# Fitting a nanobody to a NifU family protein

How can a binder cover nonpolar helix faces while satisfying exposed backbone groups and nearby charges of both signs? That is the problem posed by this site on a SUF system NifU family Fe-S cluster assembly protein from Deinococcus. All structures and binding effects here are computed, not measured.

Target: MLPESLAREIIASHQQRPRNVGPQPQAAHAERANPGCGDQVEVWAGQDGERLKLSFSGKGCAISQASASLMTVLLSGKTPQEAQVLAGQFRAMVLGEAAPAPELGDLAALSGVSRLLSRRRCALLAWDALEDALQQA

Starting nanobody: QVQLVESGGGLVQPGRSLRLSCAASGYTLGIIITAWYRQAPGKQRELVASISSSGSTYYADSVKGRFTISRDNGKNTVYLQMNSLKPEDTAVYYCNVPLLGYWGQGTQVTVSS

Numbering is sequential along each chain, not an antibody scheme. Each trial mutates the working design, the best nanobody so far, and is compared with it.

## Trial 1. S52Q+S54Q

In CDR2, S52 has no lasting contact, while S54 hydrogen-bonds to target R19. In this model, the pair appears to leave the nanobody far worse at binding, and is dropped. No reliable docking emerges. Two longer side chains may crowd the loop, but their effects cannot be separated.

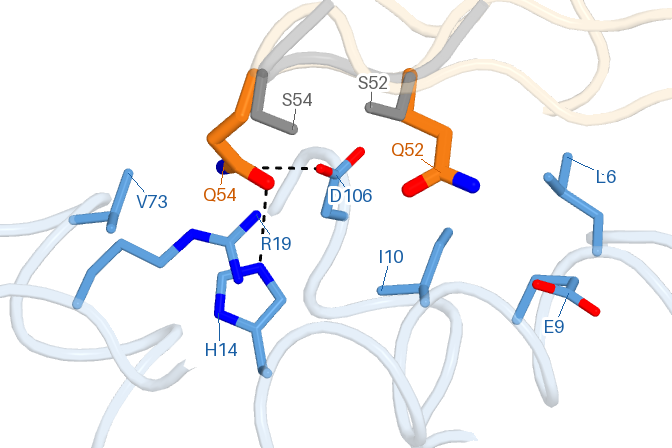
S52Q+S54Q near target H14, R19 and D106, with old side chains gray, new ones orange and target residues blue. Throughout, dashed lines are the polar contacts of just the one model drawn; the discussion ignores those that don't recur across predictions.

## Trial 2. I33L+L99G

CDR1's I33 touches target L6 and I10, and its backbone hydrogen-bonds to target D106. CDR3's L99 covers target A7, I10, A108 and A109. With both mutations applied, predicted binding is greatly reduced, so neither stays. The nanobody's placement becomes uncertain. Glycine probably leaves a nonpolar gap, and leucine's different branching may add to the cost.

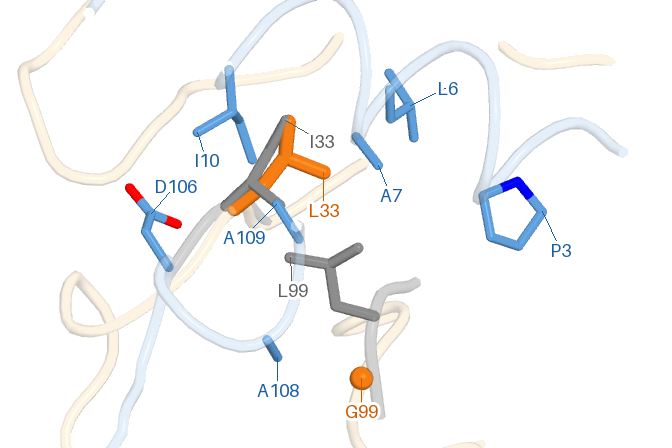
I33L+L99G, overlaid on the earlier pose, near target L6, I10 and A108.

## Trial 3. S54Q+L99F

S54 bonds to target R19, and L99 lies across target A7, I10, A108 and A109. Grafting these mutations onto the working design improves its predicted grip, and both are kept. Q54 rests against target R19 and V73, while F99 adds target L6 to leucine's contacts. Either larger side chain could help by covering more surface.

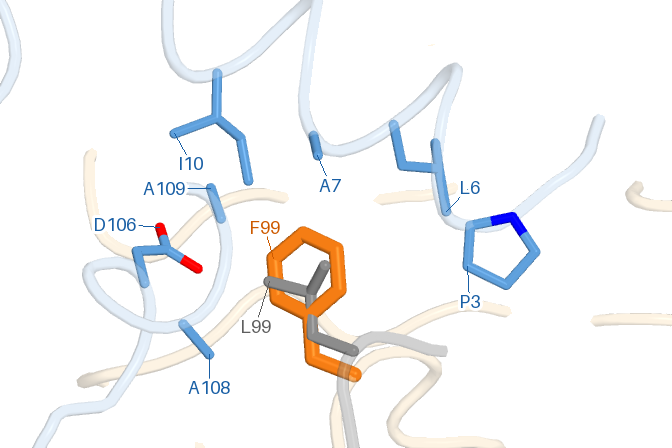
L99F among target L6, A7, I10, A108 and A109.

## Trial 4. Q54G+F99L

Q54 meets target R19 and V73, and F99 spans the nonpolar patch around target I10. The pair is a predicted loss for binding and is discarded. The nanobody shifts: G54's backbone bonds to target D106, L99 reaches only target A108, and Y27 leaves target P102. New contacts from binder I33 and S52 apparently fail to compensate.

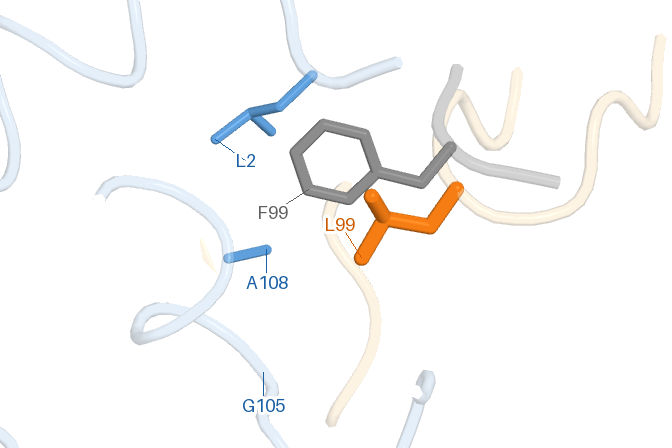
F99L near target L2, G105 and A108, with the old binder overlaid on the new pose.

## Trial 5. I33N+Q54I

I33 sits against target L6 and I10, and Q54 against target R19 and V73. The computed binding outlook is strongly negative, so the working design stands. No dependable complex is found. Asparagine may be too polar for its nonpolar neighbors, while isoleucine offers the target arginine no polar partner.

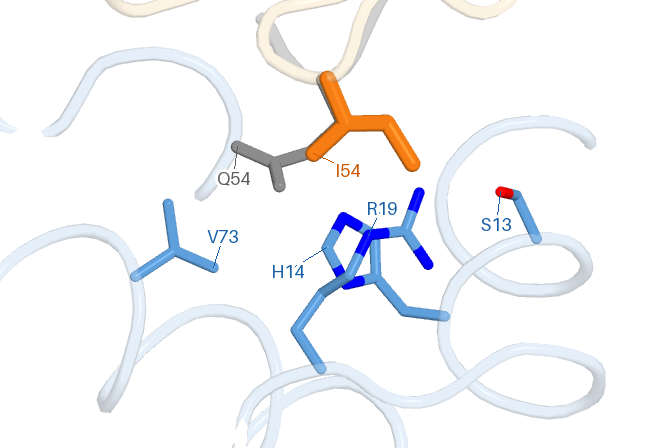
Q54I, overlaid on the earlier pose, near target H14, R19 and V73.

## Trial 6. Y27N+Q54E

CDR1's Y27 leans on target P102 and hydrogen-bonds to its backbone; Q54 touches target R19 and V73. In this model, the pair appears to make binding far worse, and is rejected.

N27 holds no stable contact, and the nanobody moves, pulling its I31 and I32 off target G105. E54 gains a hydrogen bond to target H14 and a salt bridge to target R19, but lies near the negative target D106. Repulsion and the lost CDR1 contacts plausibly outweigh those gains.

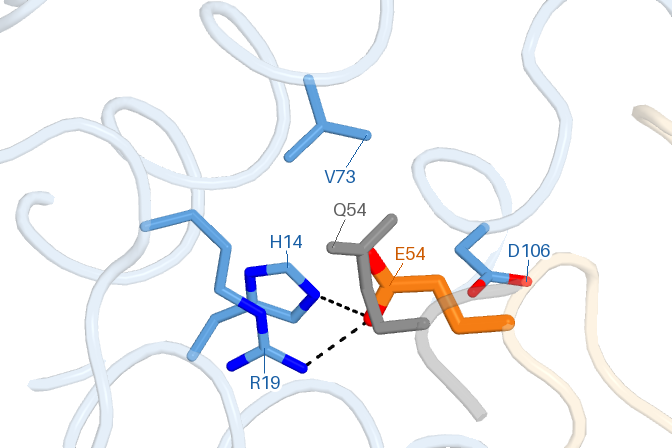
Q54E among target H14, R19, V73 and D106.

## Trial 7. I32K+Q54Y

CDR1's I32 covers target G105, while Q54 adjoins target R19 and V73. With these mutations applied, binding is expected to fall sharply, and neither is retained. The model cannot place the nanobody with confidence. Partly burying lysine's charge or accommodating tyrosine's ring could be responsible.

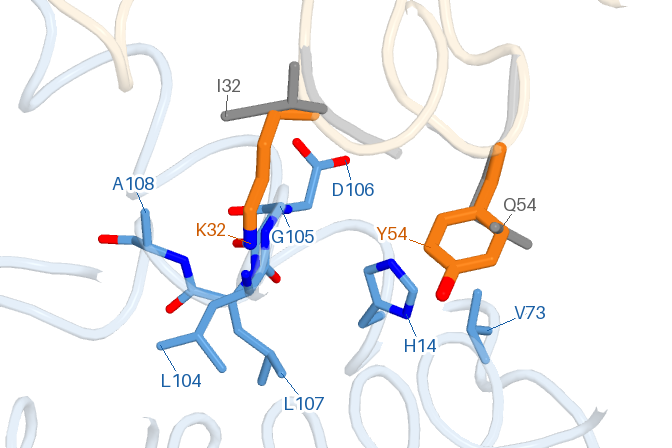
I32K+Q54Y, overlaid on the earlier pose, near target V73, G105 and D106.

## Trial 8. S56E+Y58L

In CDR2, S56 only grazes target S13, R17 and R19, and Y58 touches target M1. Adding the pair tightens the modelled grip, and both join the working design. E56 hydrogen-bonds to target S13 and forms salt bridges with both arginines, while L58 keeps the methionine contact. A longer, acidic side chain seems suited to this positive patch, although L58 may contribute too.

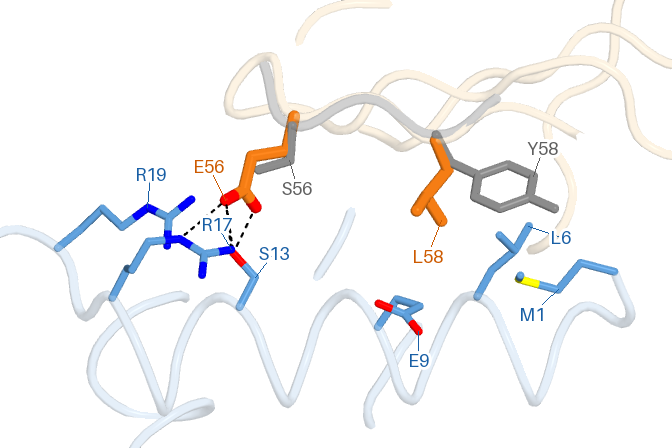
S56E+Y58L beside target M1, S13, R17 and R19.

## Trial 9. I33V+E56S

I33 contacts target L6, I10 and D106, and E56 engages target S13, R17 and R19. The pair is predicted to be roughly binding-neutral, and is not adopted. V33 loses only target L6, S56 gives up the salt bridges, and Q54 gains a hydrogen bond to target R19. That bond or the valine may compensate, or the salt bridges may be worth little.

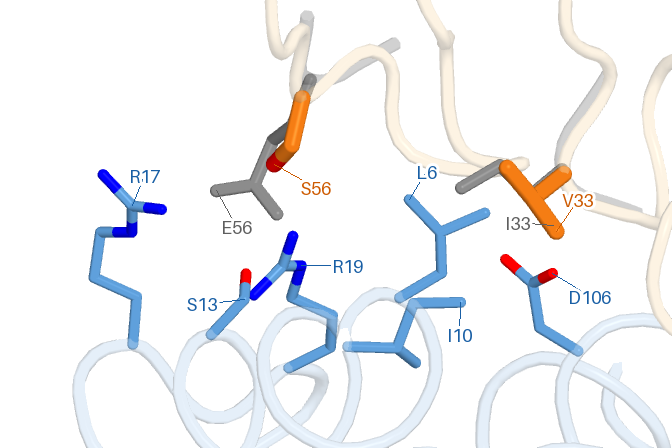
I33V+E56S near target L6, I10, R17 and R19.

## Trial 10. F99L

F99 covers target L6, A7, I10, A108 and A109. The computed binding outlook is positive, and leucine is carried forward. L99 touches target A7, D106, A108 and A109, perhaps fitting more comfortably than the rigid ring. This isolated change suggests that position 54 drove trials 3 and 4, though the surrounding sequence now differs.

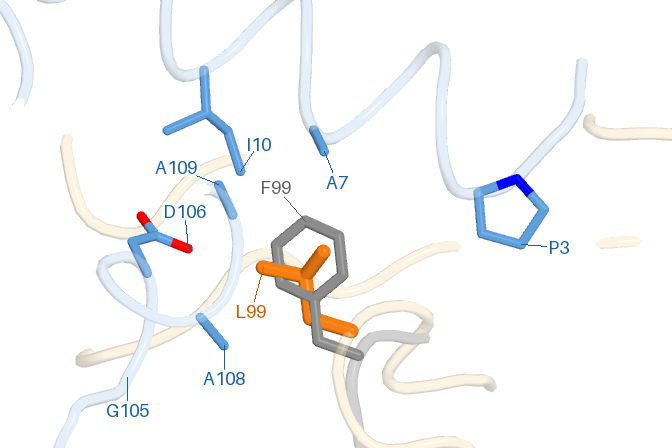
F99L among target A7, D106, A108 and A109.

## Trial 11. L100Y

CDR3's L100 rests on target P102. In this model, L100Y appears to leave the nanobody a far poorer binder, so leucine stays. The tyrosine spreads over target P100, A101, P102, G105 and A108, bonding to the backbones of A101 and G105. Meanwhile, binder S53 loses its backbone hydrogen bond to target D106. Accommodating the ring may disturb the interface elsewhere, but the contacts hardly explain so large a loss.

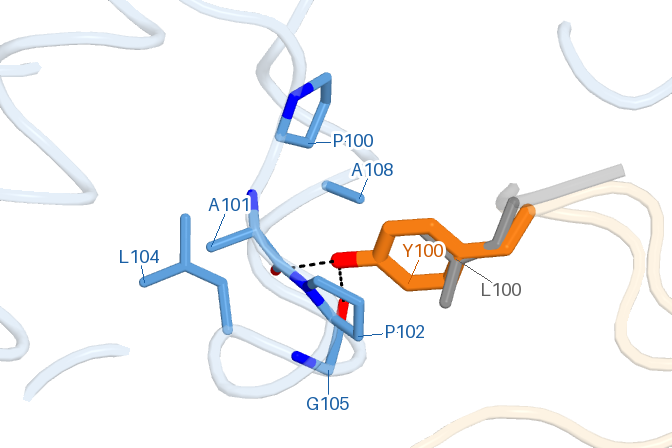
L100Y beside target A101, P102 and G105.

## Trial 12. P98I+Y102W

In CDR3, P98 meets target L6 and Y102 brushes target P102. With the pair applied, expected binding drops steeply, and both are abandoned. No convincing bound arrangement remains. Losing proline's constraint may reshape the loop, or tryptophan may be too bulky.

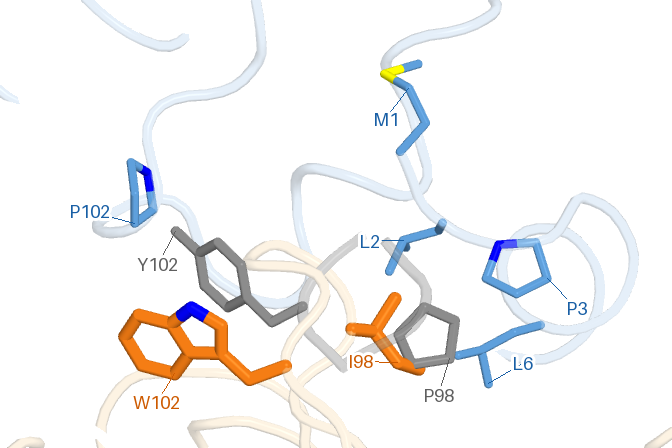
P98I+Y102W near target P3, L6 and P102.

## Trial 13. L100R+Y102F

Binder L100 touches target P102, which binder Y102 only skims. Grafting on the pair greatly loosens the predicted grip, so it is set aside. R100 still reaches that proline, while F102 has no persistent partner. The contacts explain little, though arginine's charge may be costly against a nonpolar ring.

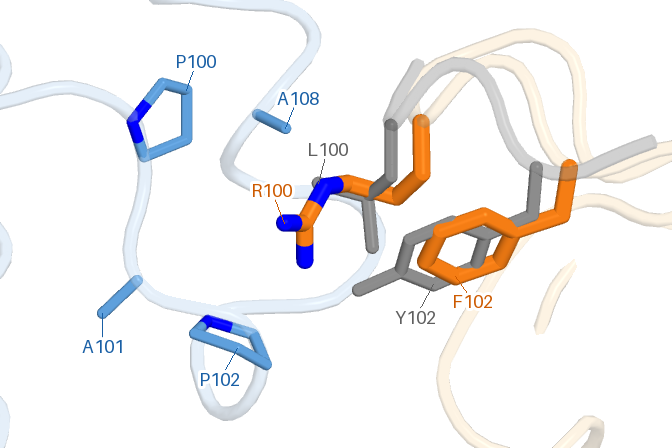
L100R+Y102F near target A101, P102 and A108.

## Trial 14. E56S+L99I

E56 bonds to target S13, R17 and R19, and L99 contacts target A7, D106, A108 and A109. The pair is a large predicted loss for binding and is not kept. The docking becomes unreliable. Since E56S is tolerated alongside I33V, suspicion falls on isoleucine's branching near the backbone, though that mutation is not tested alone.

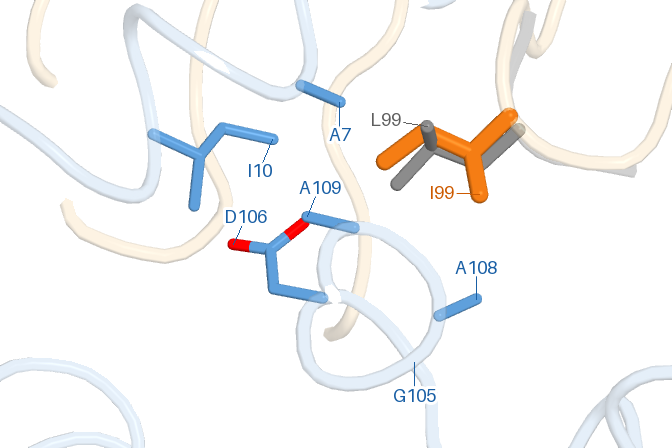
L99I among target A7, I10, A108 and A109.

## Trial 15. L58F+Y102I

L58 lies against target M1, and binder Y102 lightly contacts target P102. The modelled binding outlook is strongly negative, and neither mutation stays. F58 meets target S5 and E9 instead, and I102 finds no regular partner. The nanobody shifts, separating Y27 from target P102 and I31 from target G105, which may explain the loss.

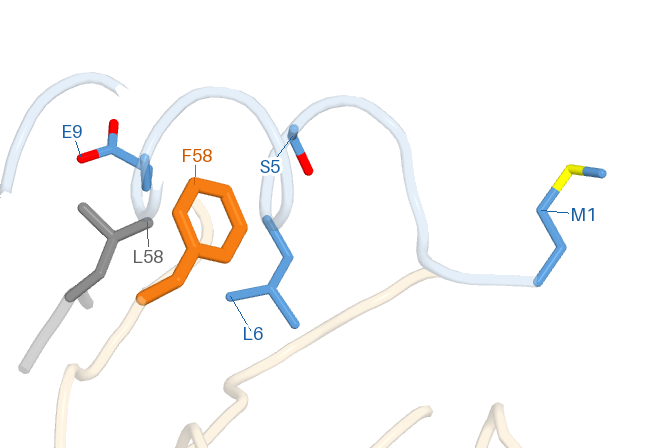
L58F near target M1, S5, L6 and E9.

## Trial 16. Y27K

Y27 contacts both the ring and the backbone of target P102. In this model, Y27K appears to leave binding far weaker, so tyrosine remains. No trustworthy placement results. Flexible, charged lysine probably cannot replace tyrosine's flat face and hydrogen bond.

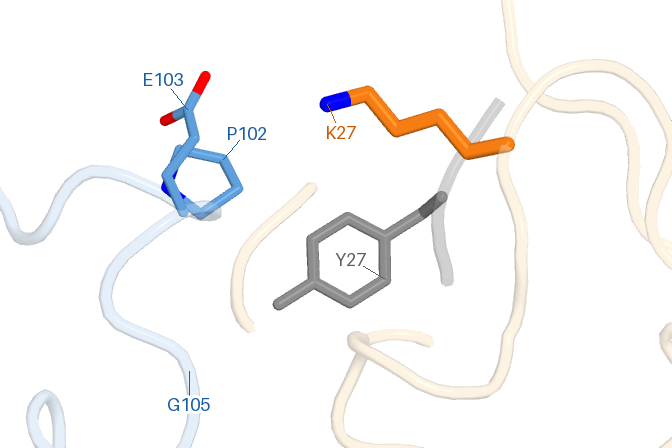
Y27K beside target P102, E103 and G105.

## What this target wants

The best design carries S54Q+S56E+Y58L, with position 99 back at leucine, and is predicted to bind far better than the start through a confidently modelled interface.

Final nanobody: QVQLVESGGGLVQPGRSLRLSCAASGYTLGIIITAWYRQAPGKQRELVASISSQGETLYADSVKGRFTISRDNGKNTVYLQMNSLKPEDTAVYYCNVPLLGYWGQGTQVTVSS

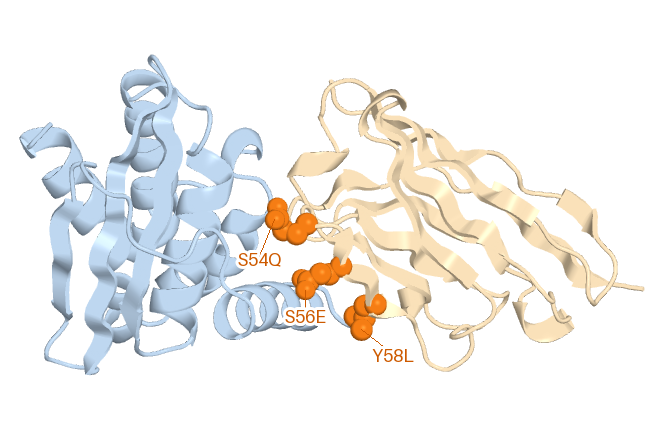
The final complex, with the target pale blue, the binder pale orange and side chains that differ from the start as orange spheres.

In CDR1, the predictions favor tyrosine at 27 against target P102, and aliphatic residues at 31 to 33, with backbone hydrogen bonds to target D106. In CDR3, they favor P98, L99 and L100, nonpolar residues of modest size that cover target L6, A7, A108, A109 and P102.

CDR2 supplies the polar side chains: S53 for target D106, Q54 beside target R19 and V73, and E56 facing the target arginines, although serine at 56 is tolerated with V33. Binder L58 and framework L47 cover target M1.

The predictions argue against lysine at binder position 27 and tyrosine at 100, each tested alone. Paired mutations also caution against asparagine at 33, glycine or isoleucine at 99, and new contacts gained at the price of dislodging CDR1.